# Reshaping a nanobody against an XRE-family regulator

The target is a DNA-binding transcriptional regulator of the XRE family from Terribacillus aidingensis.

Target sequence, possibly one domain of the protein: MPFSYAPLWKHLIDVEETKSKMREDVGISSATLAKMGRNEYVAMEVLDKVCSHYQIPINQVIVWKEDE

Starting nanobody, numbered sequentially along the chain: QVQLVESGGGSVQAGGSLRLSCAASGSTSSIVMAGWFRQAPGKEREGVAALNTRTGNTYYANSVKGRFTVSLDNAKNTVYLQMNSLKPEDTALYYCAALVPEPGSGRERPLEIYWGQGTQVTVSA

None of these binders has been made or tested, so every structure and binding effect here is a prediction.

## CDR2 and CDR3 near the target's Trp64

The first trial pairs Arg54→Ile in CDR2 with Pro110→Gln in CDR3. The bottom line is that predicted binding is essentially unaffected. Ile54 rests against target Trp64 as the arginine did, and Gln110 keeps the proline's contact with target Asn59. Binder Arg107 gains a salt bridge to target Glu68, to no net benefit. The starting design remains the incumbent, the best design so far.

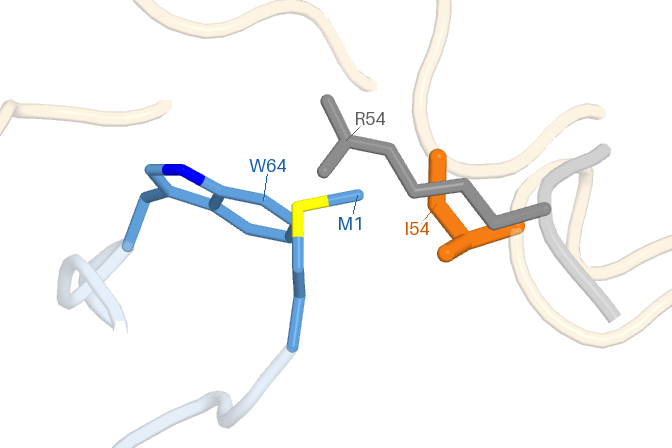
Arg54→Ile beside target Met1 and Trp64, with the old side chain in gray, the new one in orange and target residues in blue. Throughout, dashed lines are the polar contacts of just the one model drawn; the text follows the consensus of the predictions, so the two can differ.

Next come Asn57→Ser in CDR2 and Pro101→Met in CDR3. Predicted affinity stands about level with the incumbent's. Position 57 has no lasting contact with the target in either form, and the flexible, nonpolar methionine takes over the proline's contact with target Trp64. Neither substitution is kept.

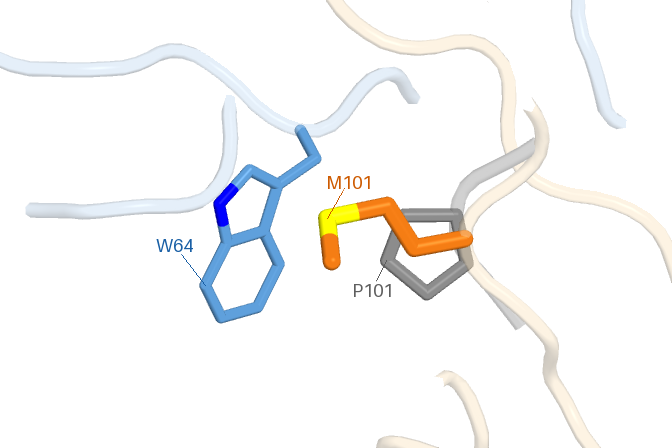
Pro101→Met beside target Trp64.

## Around the target's Met44 and Glu66

Carrying Gly35→Val in CDR1, the binder is predicted to form a far weaker interaction than the incumbent. The glycine only grazes Met44, on a target helix, yet the valine variant cannot be placed reliably on the target. A branched side chain may simply not fit here, and it is discarded.

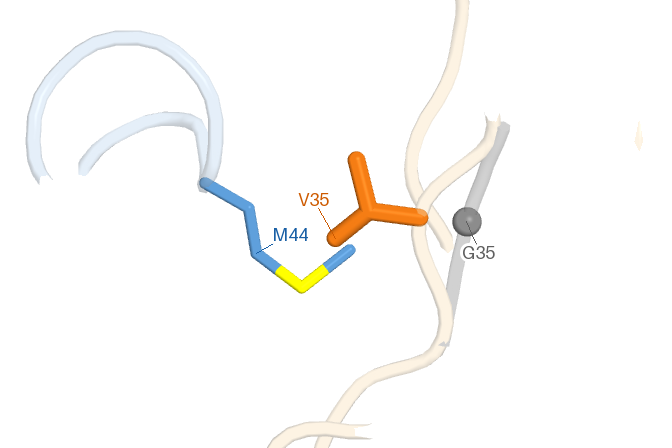
Gly35→Val near target Met44, with the variant laid onto the incumbent's pose.

Bearing Arg107→Asn in CDR3, the binder is expected to bind with much the same strength. Both residues hydrogen-bond to target Glu66 backbone to backbone, a link that needs no particular side chain. The incumbent stays.

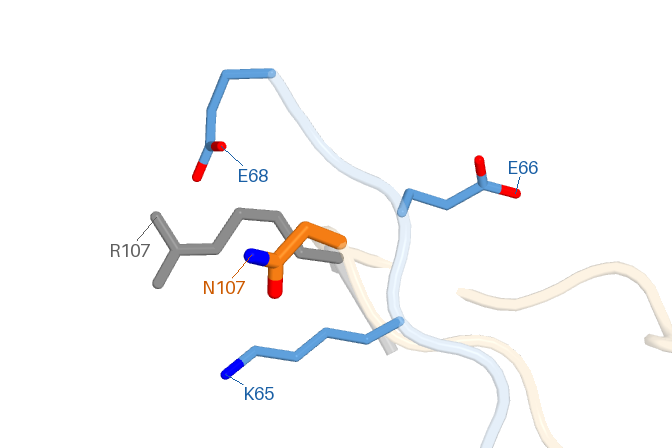
Arg107→Asn beside target Lys65, Glu66 and Glu68.

With Ala50→Asn in CDR2, predicted affinity rises sharply. The alanine hardly reached target Met44, whereas the asparagine lies against it and hydrogen-bonds to its backbone. A short amide can both fill a small gap and satisfy an exposed backbone group, which probably explains the gain. Binder Ile113 also meets Met44, but it did so in earlier trials that brought no benefit. This design becomes the incumbent.

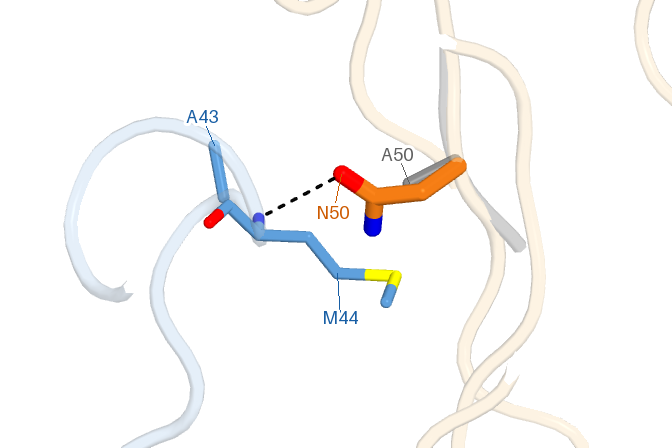
Ala50→Asn beside target Ala43 and Met44.

## CDR3 along the target's C-terminal stretch

For Leu111→Pro in CDR3, the verdict is improved predicted binding. The leucine touched target Phe3, Ile62, Val63 and Trp64. The proline keeps Ile62 and Trp64 but trades the others for Ile58 and Asn59. Meanwhile binder Leu99 reaches target Ile62 and Trp64, and binder Val32 reaches target Tyr41. The compact, rigid ring may let the loop settle closer to this largely nonpolar patch. Pro111 joins Asn50 in the incumbent.

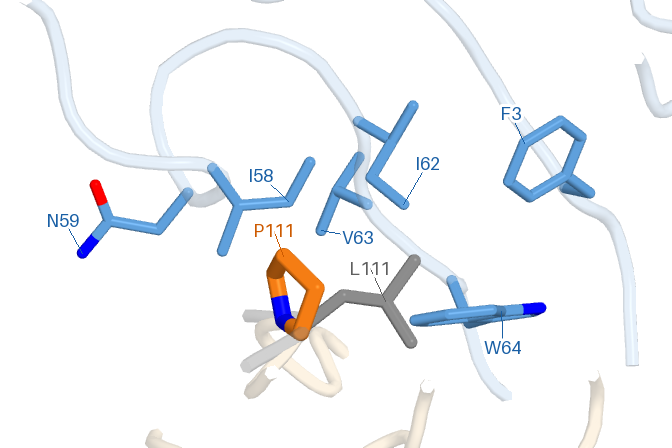
Leu111→Pro among target Phe3, Ile58, Asn59, Ile62, Val63 and Trp64.

After Pro101→Phe and Arg107→His, both in CDR3, computed affinity stands below the incumbent's. Pro101 lay against target Met1 and Trp64, while the phenylalanine spreads over Phe3, Ile62, Val63 and Trp64. Binder Leu99 and Pro111 both lose Trp64, so the large ring may be displacing its neighbors. His107 keeps the backbone bond to target Glu66 but loses touch with Glu68. This trial alone cannot divide the blame, and the pair is dropped.

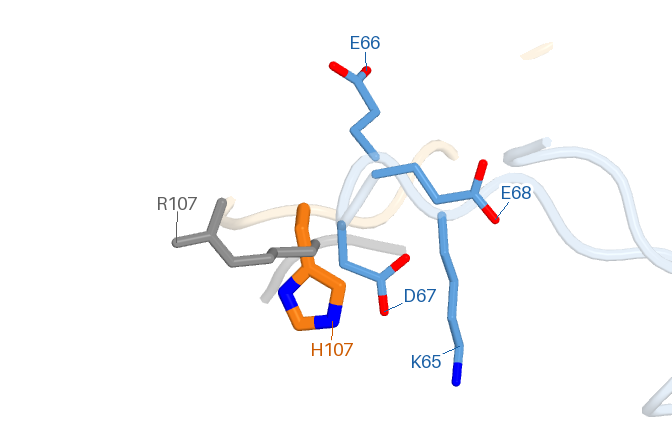
Arg107→His beside target Lys65, Glu66, Asp67 and Glu68.

With Arg109→His in CDR3, the modelled interaction roughly matches the incumbent's. The histidine preserves the backbone hydrogen bond to target Trp64 and the contacts with Met1 and Glu66. It gives up packing against Trp64 and adds a hydrogen bond to Glu66, apparently an even exchange. The incumbent is unchanged.

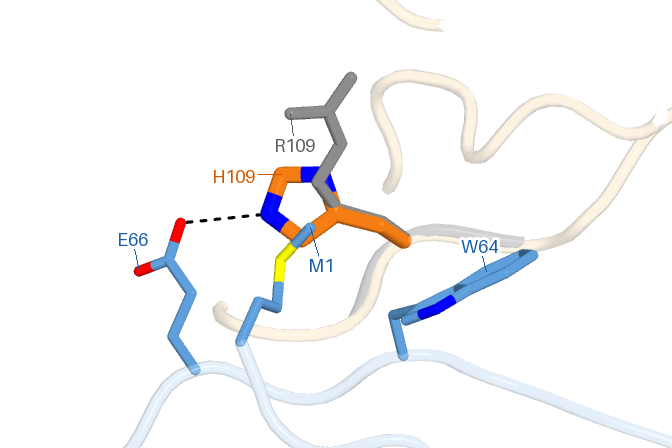
Arg109→His beside target Met1, Trp64 and Glu66.

Bearing Arg107→His alone, the binder is predicted to hold the target about as strongly as before. The backbone bond to target Glu66 persists, and a hydrogen bond to Glu68 replaces simple contact. The histidine is not kept, but its neutrality points to Phe101 as the likely liability in the earlier pair.

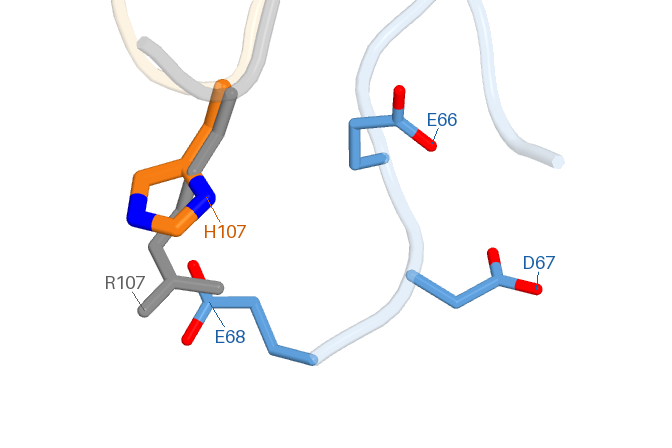
Arg107→His beside target Glu66, Asp67 and Glu68.

With Val32→Ala in CDR1 and Pro111→Leu in CDR3, predicted affinity falls steeply. The smaller alanine still touches target Trp64 but no longer Tyr41. Leu111 returns to its original partners, leaving target Ile58 and Asn59, and binder Leu99 loses target Ile62 and Trp64. Undoing the proline probably accounts for part of the drop, while the alanine's share is not isolated. Both are rejected.

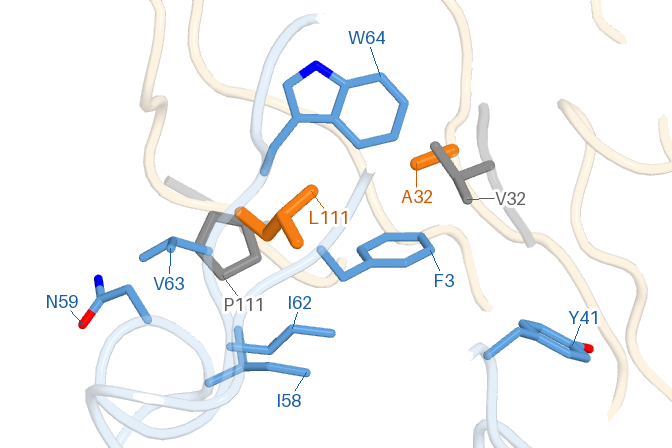
Pro111→Leu and Val32→Ala among target Phe3, Tyr41, Ile58, Asn59, Ile62, Val63 and Trp64.

For Pro101→Ile together with Arg107→Asn, the result is much poorer predicted binding. Ile101 keeps target Trp64 and swaps Met1 for Ile62. Asn107 has no stable contact, so the backbone bond to target Glu66 is gone. Binder Val32 and Leu99 also come away from Trp64, which suggests a broader shift in how the loops sit. The incumbent stays.

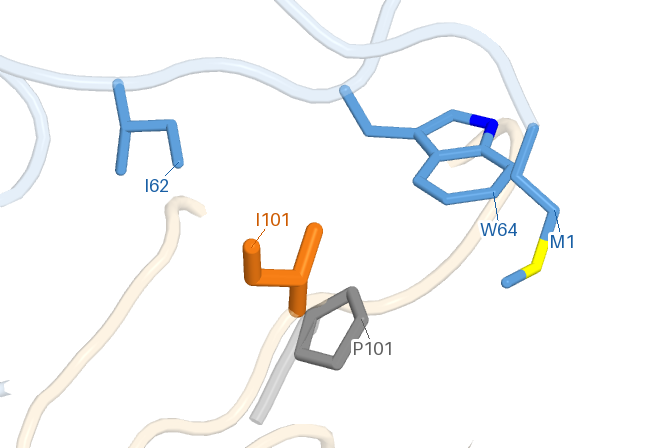
Pro101→Ile beside target Met1, Ile62 and Trp64.

Affinity after Pro101→Ala alone is computed to lie below the incumbent's. The alanine retains target Trp64 but not Met1. Binder Leu99 again loses Trp64, and Arg107 loses its backbone bond to target Glu66. Since both smaller and larger replacements disturb their neighbors, the proline probably helps shape this version of the loop, and it stays. Methionine was tolerated, but in a paired trial before Asn50 and Pro111 arrived.

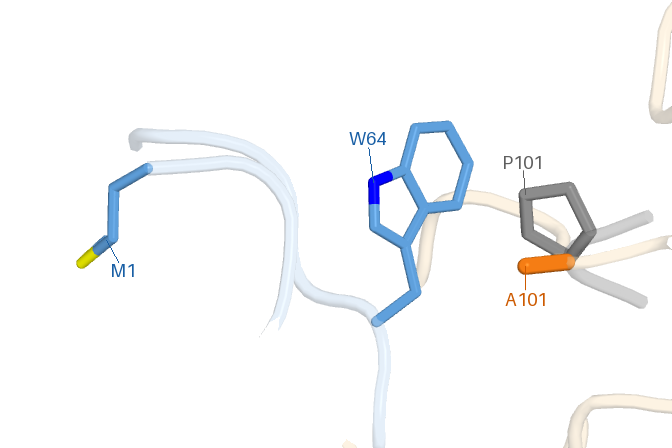
Pro101→Ala beside target Met1 and Trp64.

Carrying only Arg107→Asn, now alongside Asn50 and Pro111, the binder is predicted to bind about as well as the incumbent. The asparagine leaves target Glu68 but nestles against Glu66 and keeps the backbone bond. It is not adopted. The steep loss with the Ile101 and Asn107 pair therefore probably stems from the isoleucine, alone or in combination.

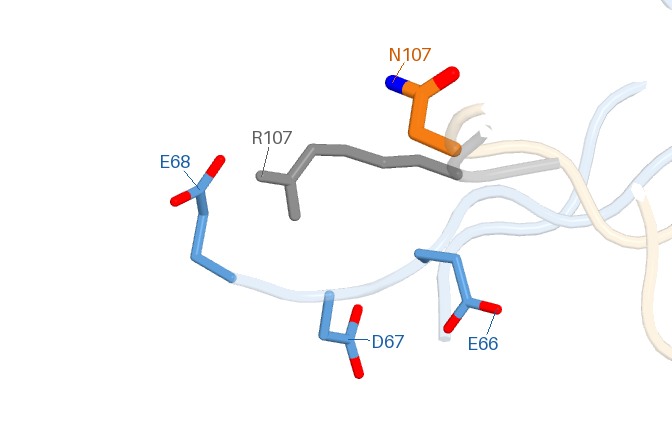
Arg107→Asn beside target Glu66, Asp67 and Glu68.

## Across the target's Tyr41, Trp64 and Met44

Bearing Asn52→Ala in CDR2 and Val100→Leu in CDR3, the binder has essentially unchanged predicted binding strength. Ala52 touches target Tyr41 as the asparagine did, and position 100 only brushes Trp64 either way. Binder Thr55 and Tyr59 gain contacts with Tyr41, while Arg107 loses its backbone bond to target Glu66. These shifts may cancel, and neither substitution is carried forward.

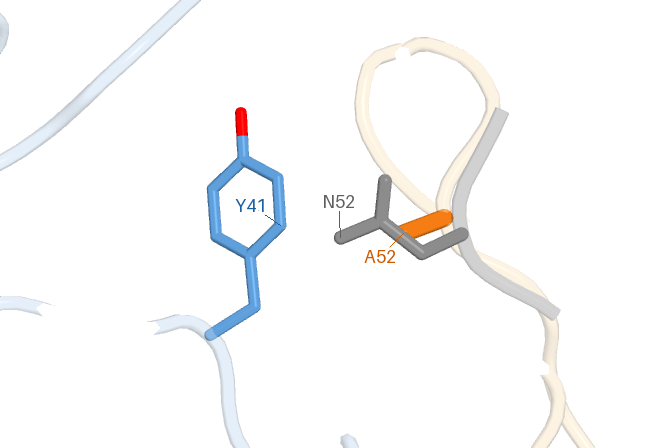
Asn52→Ala beside target Tyr41.

With Leu99→Val and Arg109→Phe, both in CDR3, predicted affinity rises. Val99 keeps target Trp64 and exchanges Ile62 for Ile58. Phe109 preserves the arginine's backbone bond to Trp64 and its contacts with Met1, Trp64 and Glu66, and adds Lys65. Binder Met33 now reaches target Tyr41, Leu47 and Trp64. An aromatic ring suits a tryptophan neighbor, and the shorter valine may make room for Met33, but neither substitution was tried alone. Both enter the incumbent.

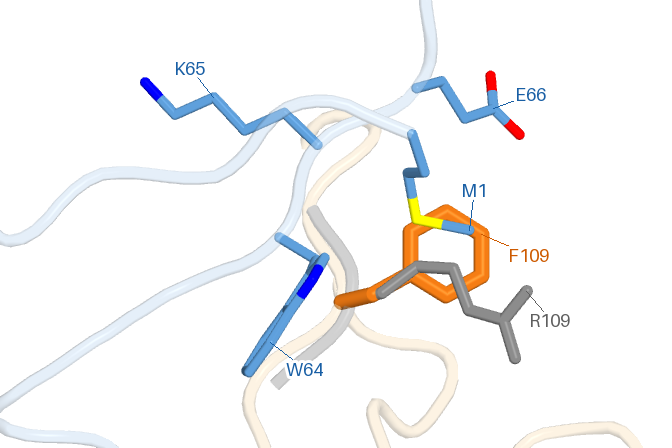
Arg109→Phe beside target Met1, Trp64, Lys65 and Glu66.

The outcome for Pro111→Lys in CDR3 is far poorer predicted binding. The proline sat among target Ile58, Asn59, Ile62 and Trp64, whereas the lysine variant finds no convincing binding position. A long, charged side chain is plausibly a poor match for this mostly nonpolar spot, and the loop also loses the ring's rigidity. The proline stays.

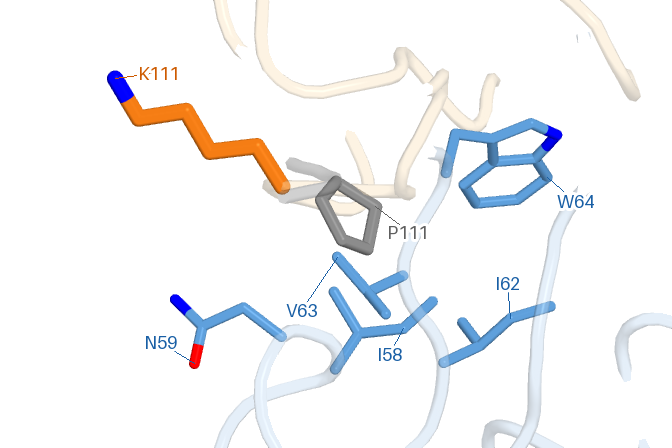
Pro111→Lys among target Ile58, Asn59, Ile62, Val63 and Trp64, with the variant laid onto the incumbent's pose.

After Gly35→Asn in CDR1, predicted affinity stands far below the incumbent's. As with valine, replacing the glycine that skims target Met44 leaves no dependable model of the complex. Polar and nonpolar side chains fare alike, which suggests a lack of room or a backbone that needs glycine. The substitution is discarded.

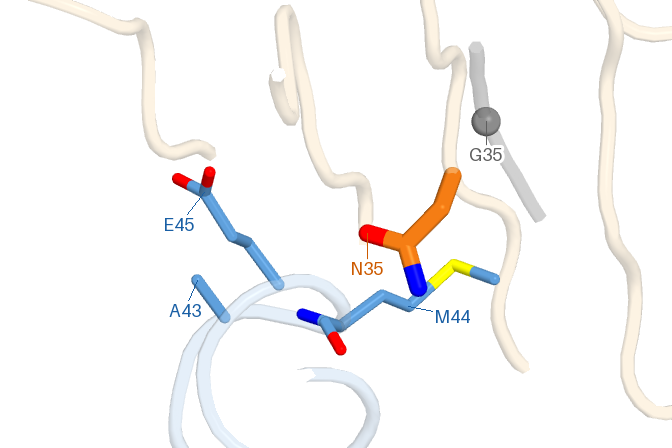
Gly35→Asn near target Ala43, Met44 and Glu45, with the variant laid onto the incumbent's pose.

## The whole interface

The best design overall carries Ala50→Asn, Leu99→Val, Arg109→Phe and Leu111→Pro. It is predicted to bind far better than the starting nanobody, with a confidently modelled interface.

Final sequence: QVQLVESGGGSVQAGGSLRLSCAASGSTSSIVMAGWFRQAPGKEREGVANLNTRTGNTYYANSVKGRFTVSLDNAKNTVYLQMNSLKPEDTALYYCAAVVPEPGSGREFPPEIYWGQGTQVTVSA

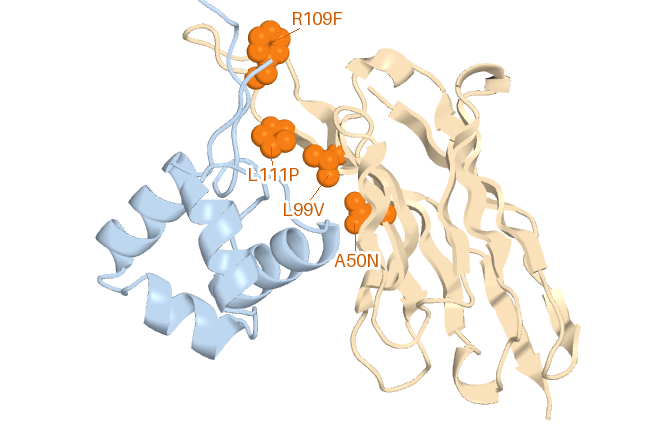
The final complex, with the target in pale blue, the binder in pale orange and side chains that differ from the start as orange spheres.

At the target's Met44 helix, the predictions favor a short polar side chain that can reach the backbone, as binder Asn50 does, with glycine kept at binder position 35. Binder Met33 and the framework's Phe37 add nonpolar cover. The framework also supplies a salt bridge from Arg45 to target Asp48 and a backbone hydrogen bond from Gly47 to target Glu45, though these positions were never varied.

Around target Ile58, Ile62 and Trp64, the predictions favor well-fitted nonpolar residues: prolines at binder positions 101 and 111, and Val99 together with Phe109. Binder positions 107 and 109 pair with the backbone of target Glu66 and Trp64, and neither appears to need a positive charge, despite the target's acidic tail.

The predictions weigh against valine or asparagine at binder position 35, lysine or a return to leucine at 111, and alanine, isoleucine or phenylalanine at 101. On this target, a side chain seems to earn its place by making contact while leaving its neighbors' packing and backbone bonds intact.